The target is the bacterial sulfurtransferase complex subunit TusB.

Target sequence: MLYLLGDKIIGSVGVSYAQMDAEAIVVLIKDGVFLDIEAFQDKKIYAMDEDVKRRGMEGRLKDKAEIIGYDKLVDLILENKVVNFV

Starting minibinder sequence: NHPRILSPYFKRKFNSMIAKLKLEFGVVDEGIDYGKAKSLKNSVLKEMEKILNDKKVLESDKKMLRALMNRLKKTKFKSAKQVFDFLEKLINQ

This is the structural model for those sequences.
Amino acid sequence: MLYLLGDKIIGSVGVSYAQMDAEAIVVLIKDGVFLDIEAFQDKKIYAMDEDVKRRGMEGRLKDKAEIIGYDKLVDLILENKVVNFV
Amino acid sequence: NHPRILSPYFKRKFNSMIAKLKLEFGVVDEGIDYGKAKSLKNSVLKEMEKILNDKKVLESDKKMLRALMNRLKKTKFKSAKQVFDFLEKLINQ
């Protein structure tokens, strides 16, 4: 499933659900780029470039998440069953 | 607060577009009809351009819409139902 994580509060619930899903794909959006993702680095993790840059998270996410644009985000939403934690 | 991926204003404009096109194209079934699907796809792209020109639509919504339009252009649909399903997949996020 595709997990859209949009902040530290609701997104933290999403982290817990994603950890239990062996097929989890994660996208960090908006304030979700601040989430602690160390615990599920075995999952495929994406982060929105615009949100990463605006919040200065490039260095912290560079080796932990693949930075993506809107074209990839749309592709992921269309290709997967989506669970929204935004 | 739980910010959404797409603004309420954008969602209303997008859903209004879908409703307009459903009325124009009438009852759609699951039957294969490449011609009708292509005609609907072209009409959708035309209506999406109108949304891109709406000054009240947020730039982040326009970026999502442009990405959706790019994917729509590259997709061959078998039916008008598939076109509507594609559109509704994005908006229900």

All structures and binding outcomes described here are computational predictions rather than measurements.

## Candidate 1: L68A+Q93N

The starting design is the first parent, the best design so far, on which a candidate is built. Its Leu68 grazes target Val74 and Leu78, while its Gln93 rests against target Ile77 and Val82 and makes a backbone hydrogen bond to target Asn84.

Versus the parent, the L68A+Q93N variant is predicted to be about an equally good binder, so the parent stays. Binder Asn93 keeps the hydrogen bond and the contact with target Val82, and binder Ala68 brushes only target Val74. Packing on target Ile77 and Lys30 is lost, apparently at little cost.

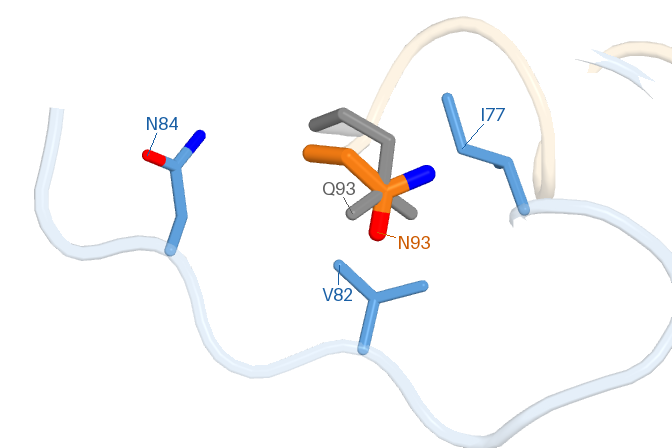
Q93N with target Ile77, Val82 and Asn84, showing the old side chain in gray, the new one in orange and target residues in blue. Throughout, dashed lines are the polar contacts of just the one model drawn; the text goes by what most predictions agree on, which may be fewer bonds.

## Candidate 2: K63M+R71K

Both mutations lie in the binder's third helix. Its Lys63 forms a salt bridge with target Glu50 and lies against target Tyr70, while its Arg71 pairs with target Asp75 and Glu79 and leans on target Leu78.

With the parent as the baseline, K63M+R71K lowers predicted affinity and is discarded. The complex cannot be modelled reliably. Methionine cannot form a salt bridge and lysine is less able than arginine to span two carboxylates, so either mutation could be responsible.

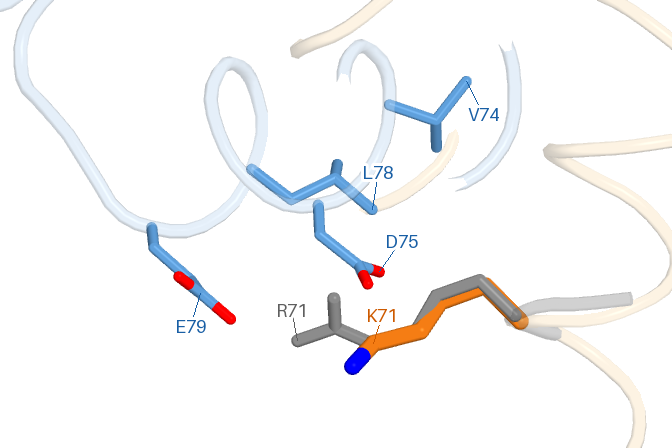
R71K with target Val74, Asp75, Leu78 and Glu79.

## Candidate 3: K63F

Here binder Lys63 alone changes, placing an aromatic ring where the lysine meets target Glu50 and Tyr70.

The K63F variant is predicted to bind far worse and is dropped. No dependable pose emerges, but a likely explanation is that any packing against the target's tyrosine fails to compensate for the missing charge pair.

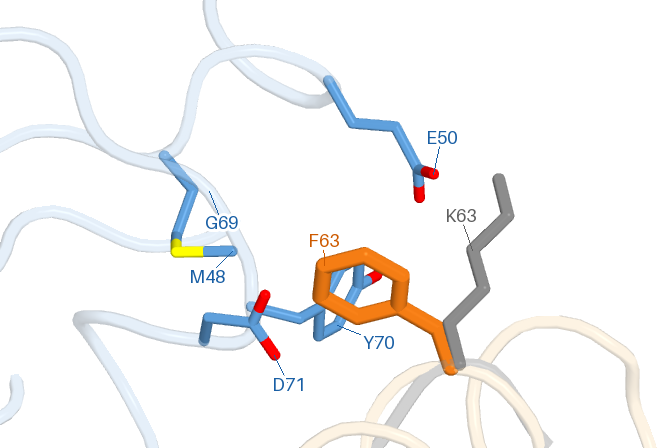
K63F laid onto the parent's pose, with target Met48, Glu50, Gly69, Tyr70 and Asp71.

## Candidate 4: K63W

Tryptophan, a larger aromatic residue with a hydrogen bond donor, replaces binder Lys63 opposite target Glu50 and Tyr70.

Adding K63W is expected to make binding weaker, and the parent is retained. The binder's placement is again uncertain. Tryptophan costs less than the smaller phenylalanine, which suggests that lost charge, more than bulk, is their shared problem.

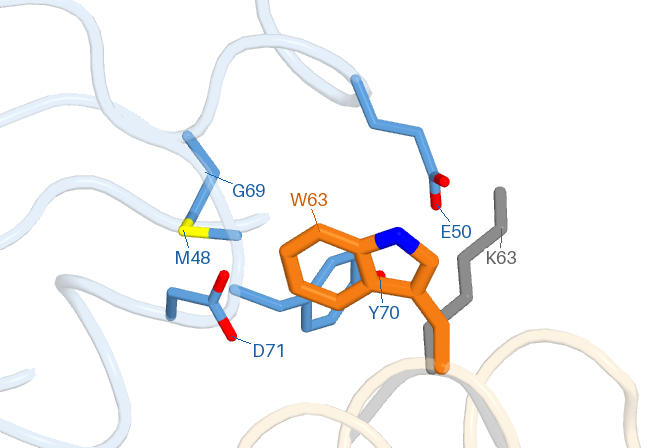
K63W superimposed on the parent's pose, with target Met48, Glu50, Gly69, Tyr70 and Asp71.

## Candidate 5: H2S

His2, in the binder's N-terminal loop, lies against target Ile10 and is shortened to serine.

H2S seems roughly neutral for predicted binding and is not carried forward. The serine finds no stable partner, and binder Pro3 leaves target Lys30. The tip of this loop therefore appears to contribute little.

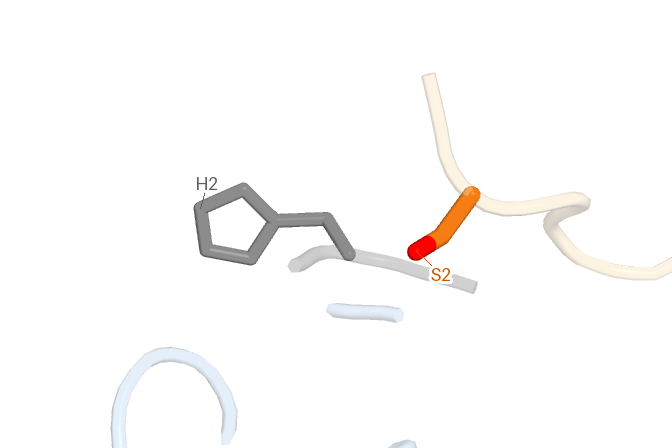
H2S with the parent laid onto the new pose, where no target residue is near enough to be drawn.

## Candidate 6: K89L

Lys89, in the binder's fourth helix, rests on target Leu78 and hydrogen-bonds to the backbone of target Asn80. Leucine takes its place.

Relative to the parent, K89L gives a poorer predicted binder and is set aside. The new contacts cannot be assigned with confidence. Leucine offers a nonpolar surface but no side-chain donor, so the missing hydrogen bond is a plausible cause.

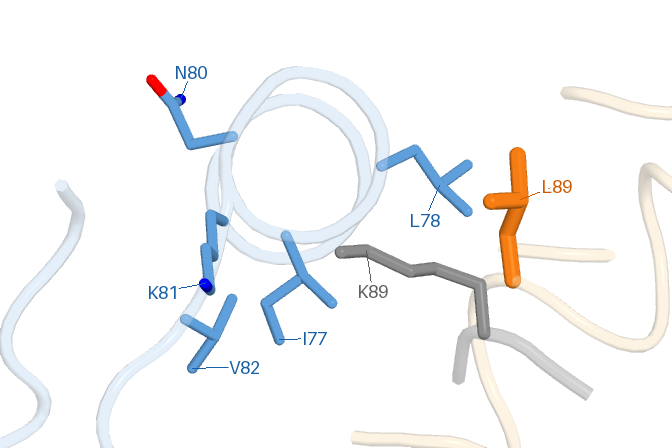
K89L with target Ile77, Leu78, Asn80, Lys81 and Val82.

## Candidate 7: R4S+K74R

Binder Arg4, in the N-terminal loop, makes a backbone hydrogen bond to target Lys30. Binder Lys74, in the third helix, has no lasting contact with the target.

Versus the parent, the R4S+K74R variant is predicted to be the stronger binder, and it becomes the new parent. Binder Ser4 preserves the backbone bond, and binder Arg74 gains a salt bridge with target Asp75. Binder Asn70 also gains a hydrogen bond to target Asp71, while binder Pro3 loses its packing on target Lys30. Arginine's longer reach toward the acidic target helix may explain the gain, although neither mutation is tested alone.

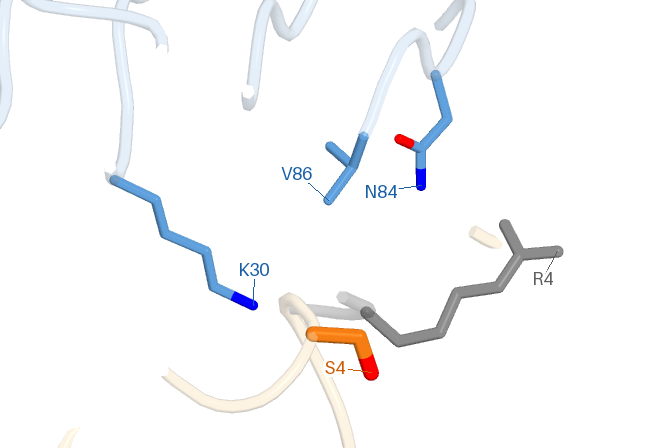
R4S with target Lys30, Asn84 and Val86.

## Candidate 8: S4A+K89E

Binder Ser4, bonded through its backbone to target Lys30, loses its hydroxyl. Binder Lys89, which engages target Leu78 and the backbone of Asn80, has its charge reversed.

Against the parent baseline, S4A+K89E lowers computed affinity and is not kept. Binder Ala4 only skims target Lys30, and binder Glu89 stays on target Leu78 without the hydrogen bond. New contacts from binder Pro3 to target Val86 and from binder Gln93 to the backbone of target Ile77 evidently do not compensate. Either lost hydrogen bond may contribute.

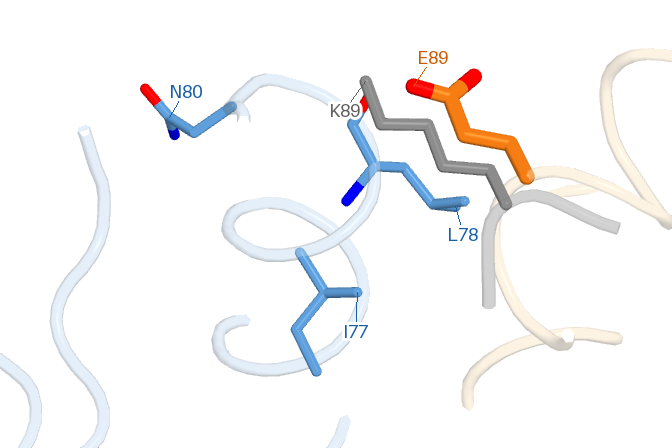
K89E with target Ile77, Leu78 and Asn80.

## Candidate 9: A67K+K89H

Ala67, in the binder's third helix, sits against target Tyr70, Asp71 and Val74. It becomes lysine, while histidine replaces binder Lys89 beside target Leu78 and Asn80.

The A67K+K89H variant binds far worse in the prediction and is dropped. No reliable arrangement of the complex is found. Lysine may be too long for the space that alanine occupies, and histidine too short to reach the target backbone, but the two effects cannot be separated.

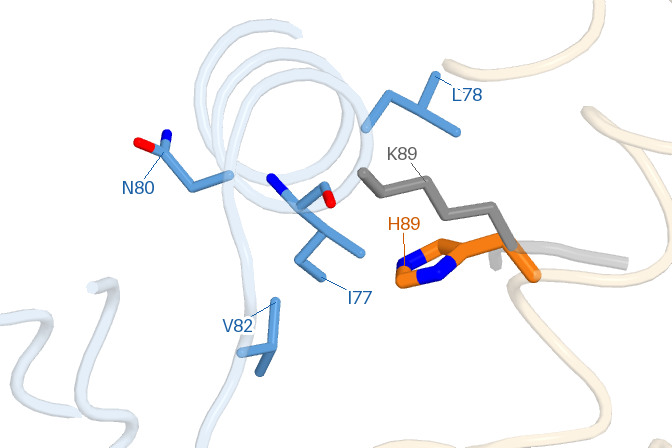
K89H laid onto the parent's pose, with target Ile77, Leu78, Asn80 and Val82.

## Candidate 10: A67I

Isoleucine replaces binder Ala67, presenting a larger, branched hydrophobic group to target Tyr70, Asp71 and Val74.

Adding A67I is expected to make binding much weaker, so alanine stays. The pose is too uncertain to interpret. The helices probably approach so closely here that a bulky side chain pushes them apart, even when it is nonpolar.

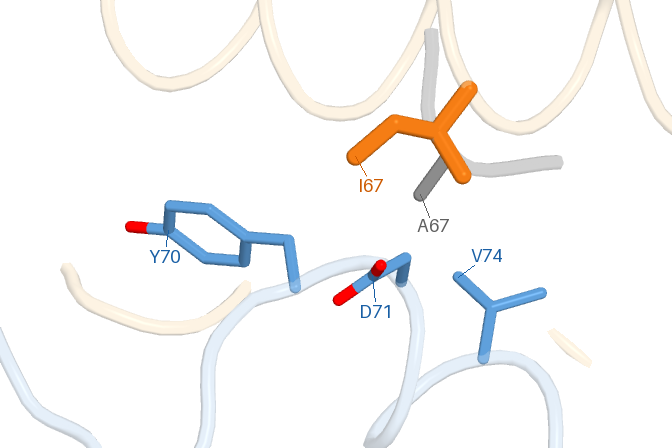
A67I with target Tyr70, Asp71 and Val74.

## Candidate 11: L90F

Leu90, in the binder's fourth helix, contacts target Ile77 and is exchanged for phenylalanine.

L90F seems to help predicted binding greatly, and this candidate becomes the parent. The ring lies only lightly against target Val74 and Leu78, while binder Leu68 now settles onto target Leu78. These modest contacts do not account for so large a gain. One possibility is that the ring improves how the binder's own helices fit together over this hydrophobic patch.

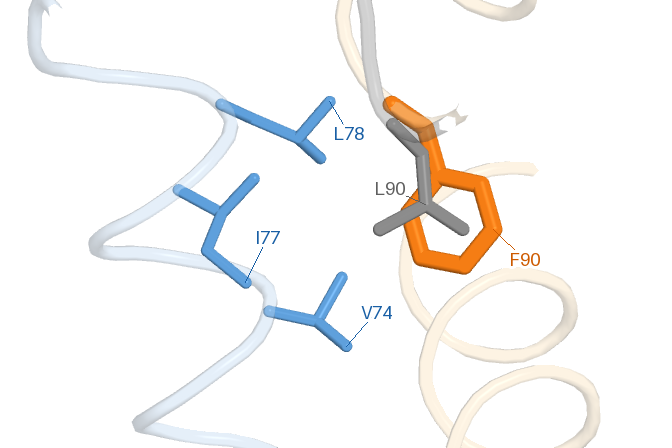
L90F with target Val74, Ile77 and Leu78.

## Candidate 12: F86M

Binder Phe86 lies one helical turn from the new phenylalanine and rests on target Leu78. It is mutated to methionine.

Relative to the parent, F86M yields a better predicted binder and is carried forward. The methionine still covers target Leu78, and binder Phe90 now packs against target Val74, although binder Leu68 gives up its packing on target Leu78. A flexible side chain may leave the neighbouring ring more room to settle.

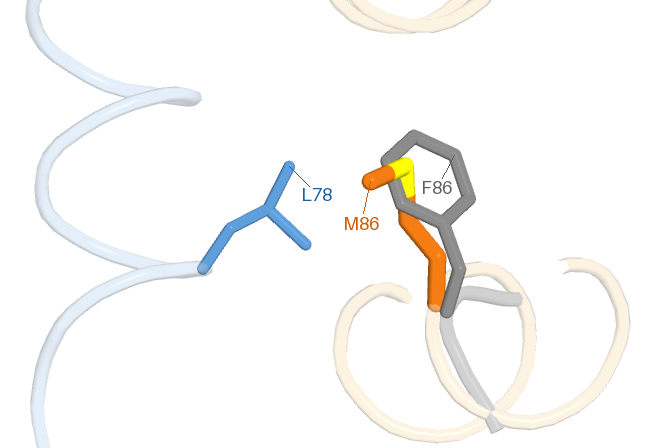
F86M with target Leu78.

## Candidate 13: R71N

Binder Arg71 forms salt bridges with target Asp75 and Glu79 and lies along target Leu78. Its replacement, asparagine, is shorter and neutral.

With the parent as the baseline, R71N lowers modelled affinity and is discarded. The asparagine retains the contact with target Leu78 and hydrogen-bonds to target Asp75, but no longer reaches target Glu79. Trading two salt bridges for a neutral hydrogen bond probably explains the decline.

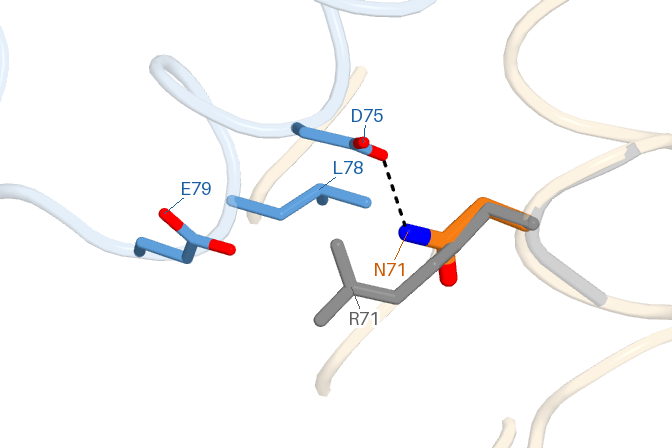
R71N with target Asp75, Leu78 and Glu79.

## Candidate 14: A67G+R71A

Two binder side chains are trimmed. Ala67 loses the methyl group facing target Tyr70, Asp71 and Val74, and binder Arg71 loses the long arm that reaches target Asp75, Leu78 and Glu79.

The A67G+R71A variant is computed to bind far worse and is dropped. The glycine scarcely meets target Asp71 and Val74, the alanine only grazes target Asp75 and Leu78, and binder Leu68 comes away from target Val74. Lost packing and lost salt bridges probably both matter, in unknown proportions.

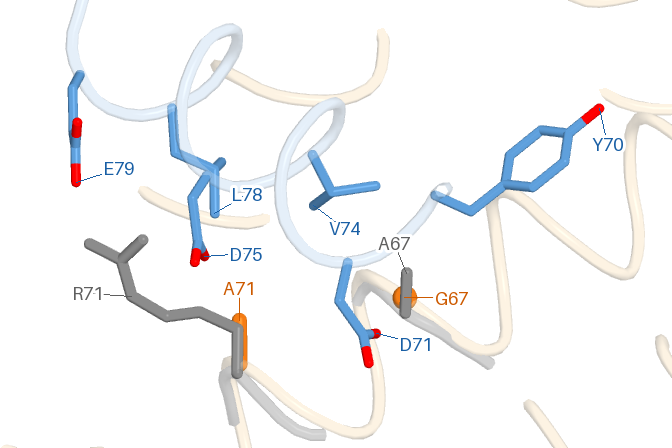
A67G+R71A with target Tyr70, Asp71, Val74, Asp75, Leu78 and Glu79.

## Candidate 15: I5Y

In the parent, Ile5 of the binder's N-terminal loop rests on Leu4 and Ile29 in the target's strands. Tyrosine replaces it.

Adding I5Y is predicted to make binding much weaker, and the parent is unchanged. The tyrosine touches the same two residues, so the contacts do not explain the result. This nonpolar site may suit a compact aliphatic group better than a long ring ending in a hydroxyl.

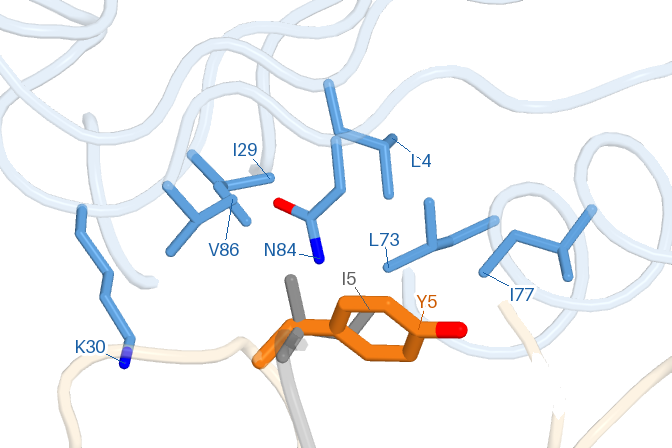
I5Y with target Leu4, Ile29, Lys30, Leu73, Ile77, Asn84 and Val86.

## Candidate 16: F90W

Binder Phe90, which sits on target Val74, is enlarged to tryptophan.

F90W seems to hurt predicted binding severely and is not kept. The indole lies on target Leu78 instead. Binder Met64 and Leu68 both lose their packing on target Val74, and binder Ile5 parts from target Ile29. Such widespread changes suggest that the ring exceeds the available space and disturbs the fit around it.

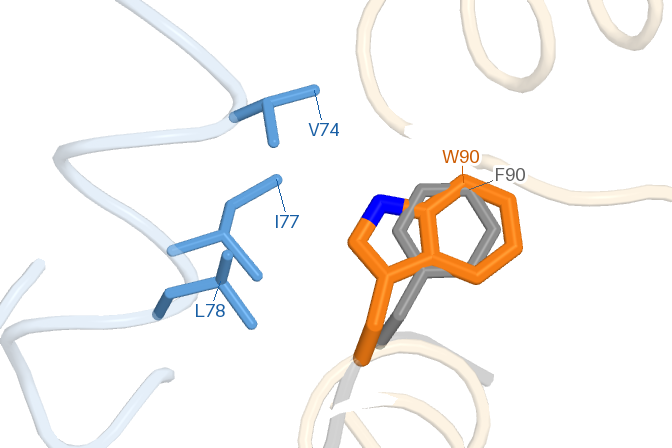
F90W with target Val74, Ile77 and Leu78.

## Candidate 17: A67S+K89R

Binder Ala67 gains a hydroxyl next to target Tyr70, Asp71 and Val74. Binder Lys89, which contacts target Leu78 and the backbone of Asn80, becomes arginine.

Relative to the parent, A67S+K89R makes a far poorer predicted binder and is set aside. The serine keeps alanine's contacts and adds hydrogen bonds to the side chain and backbone of target Asp71, and binder Pro3 meets target Asn84. The arginine stays on target Leu78 but lacks the bond to target Asn80. That loss, or the cost of burying a hydroxyl, may contribute, though the contacts do not readily explain the size of the drop.

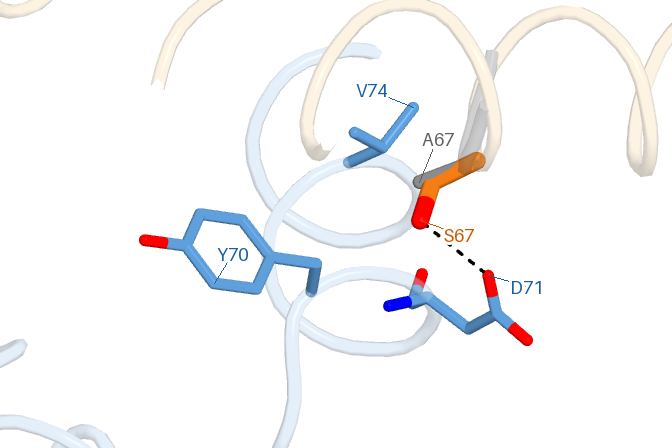
A67S with target Tyr70, Asp71 and Val74.

## Candidate 18: K63F

Phenylalanine replaces binder Lys63 in the current parent, where the lysine still pairs with target Glu50 and leans on target Tyr70.

Versus the parent, the K63F variant is predicted to be much the weaker binder and is discarded. The ring keeps the contact with target Tyr70, but the salt bridge disappears. Binder Ile5 also leaves target Ile29, while binder Pro3 reaches target Val86. As in the earlier candidates at this position, packing appears unable to substitute for positive charge.

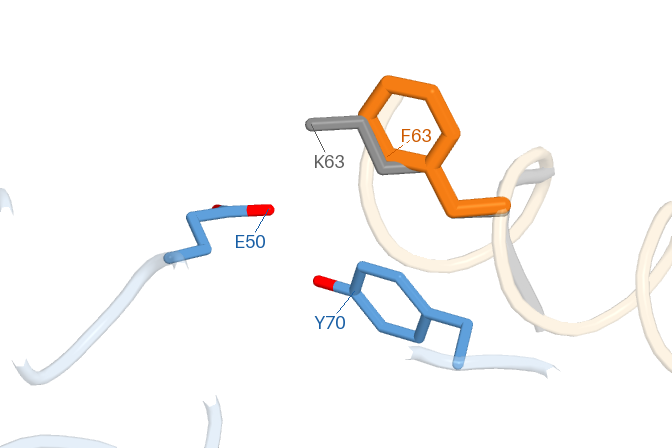
K63F with target Glu50 and Tyr70.

## What the predictions favor

The best design overall is candidate 12, which carries R4S+K74R+F86M+L90F. It has a confidently modelled interface and is predicted to bind far better than the starting design.

Final sequence: NHPSILSPYFKRKFNSMIAKLKLEFGVVDEGIDYGKAKSLKNSVLKEMEKILNDKKVLESDKKMLRALMNRLKRTKFKSAKQVFDMLEKFINQ

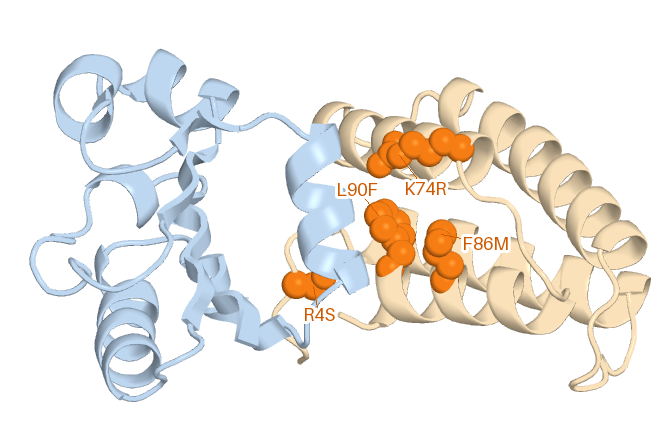
The final complex, with the target in pale blue, the binder in pale orange and side chains that differ from the start as orange spheres.

The predictions favor a binder that closely covers the target's helical patch of Tyr70, Leu73, Val74, Ile77 and Leu78. Binder Met64, Ala67, Leu68, Met86 and Phe90 form this core, with Gln93 at its edge. Size appears decisive: binder position 90 favors phenylalanine over both leucine and tryptophan, and beside it methionine is preferred to phenylalanine at 86. Every candidate that replaces binder Ala67 fares much worse, although only isoleucine is tested alone. Against the target's strands, binder Ile5 is strongly preferred to tyrosine.

Around the core, the predictions favor long, positively charged side chains. Binder Lys63 pairs with target Glu50, binder Arg71 with target Asp75 and Glu79, and binder Arg74, introduced together with Ser4, with target Asp75. At binder position 89, only lysine is seen to bond to the backbone of target Asn80. Binder positions 2, 68 and 93 tolerate the smaller residues tried in the starting design. The changes to avoid are those that remove the flanking charges or crowd the closely fitted hydrophobic contacts.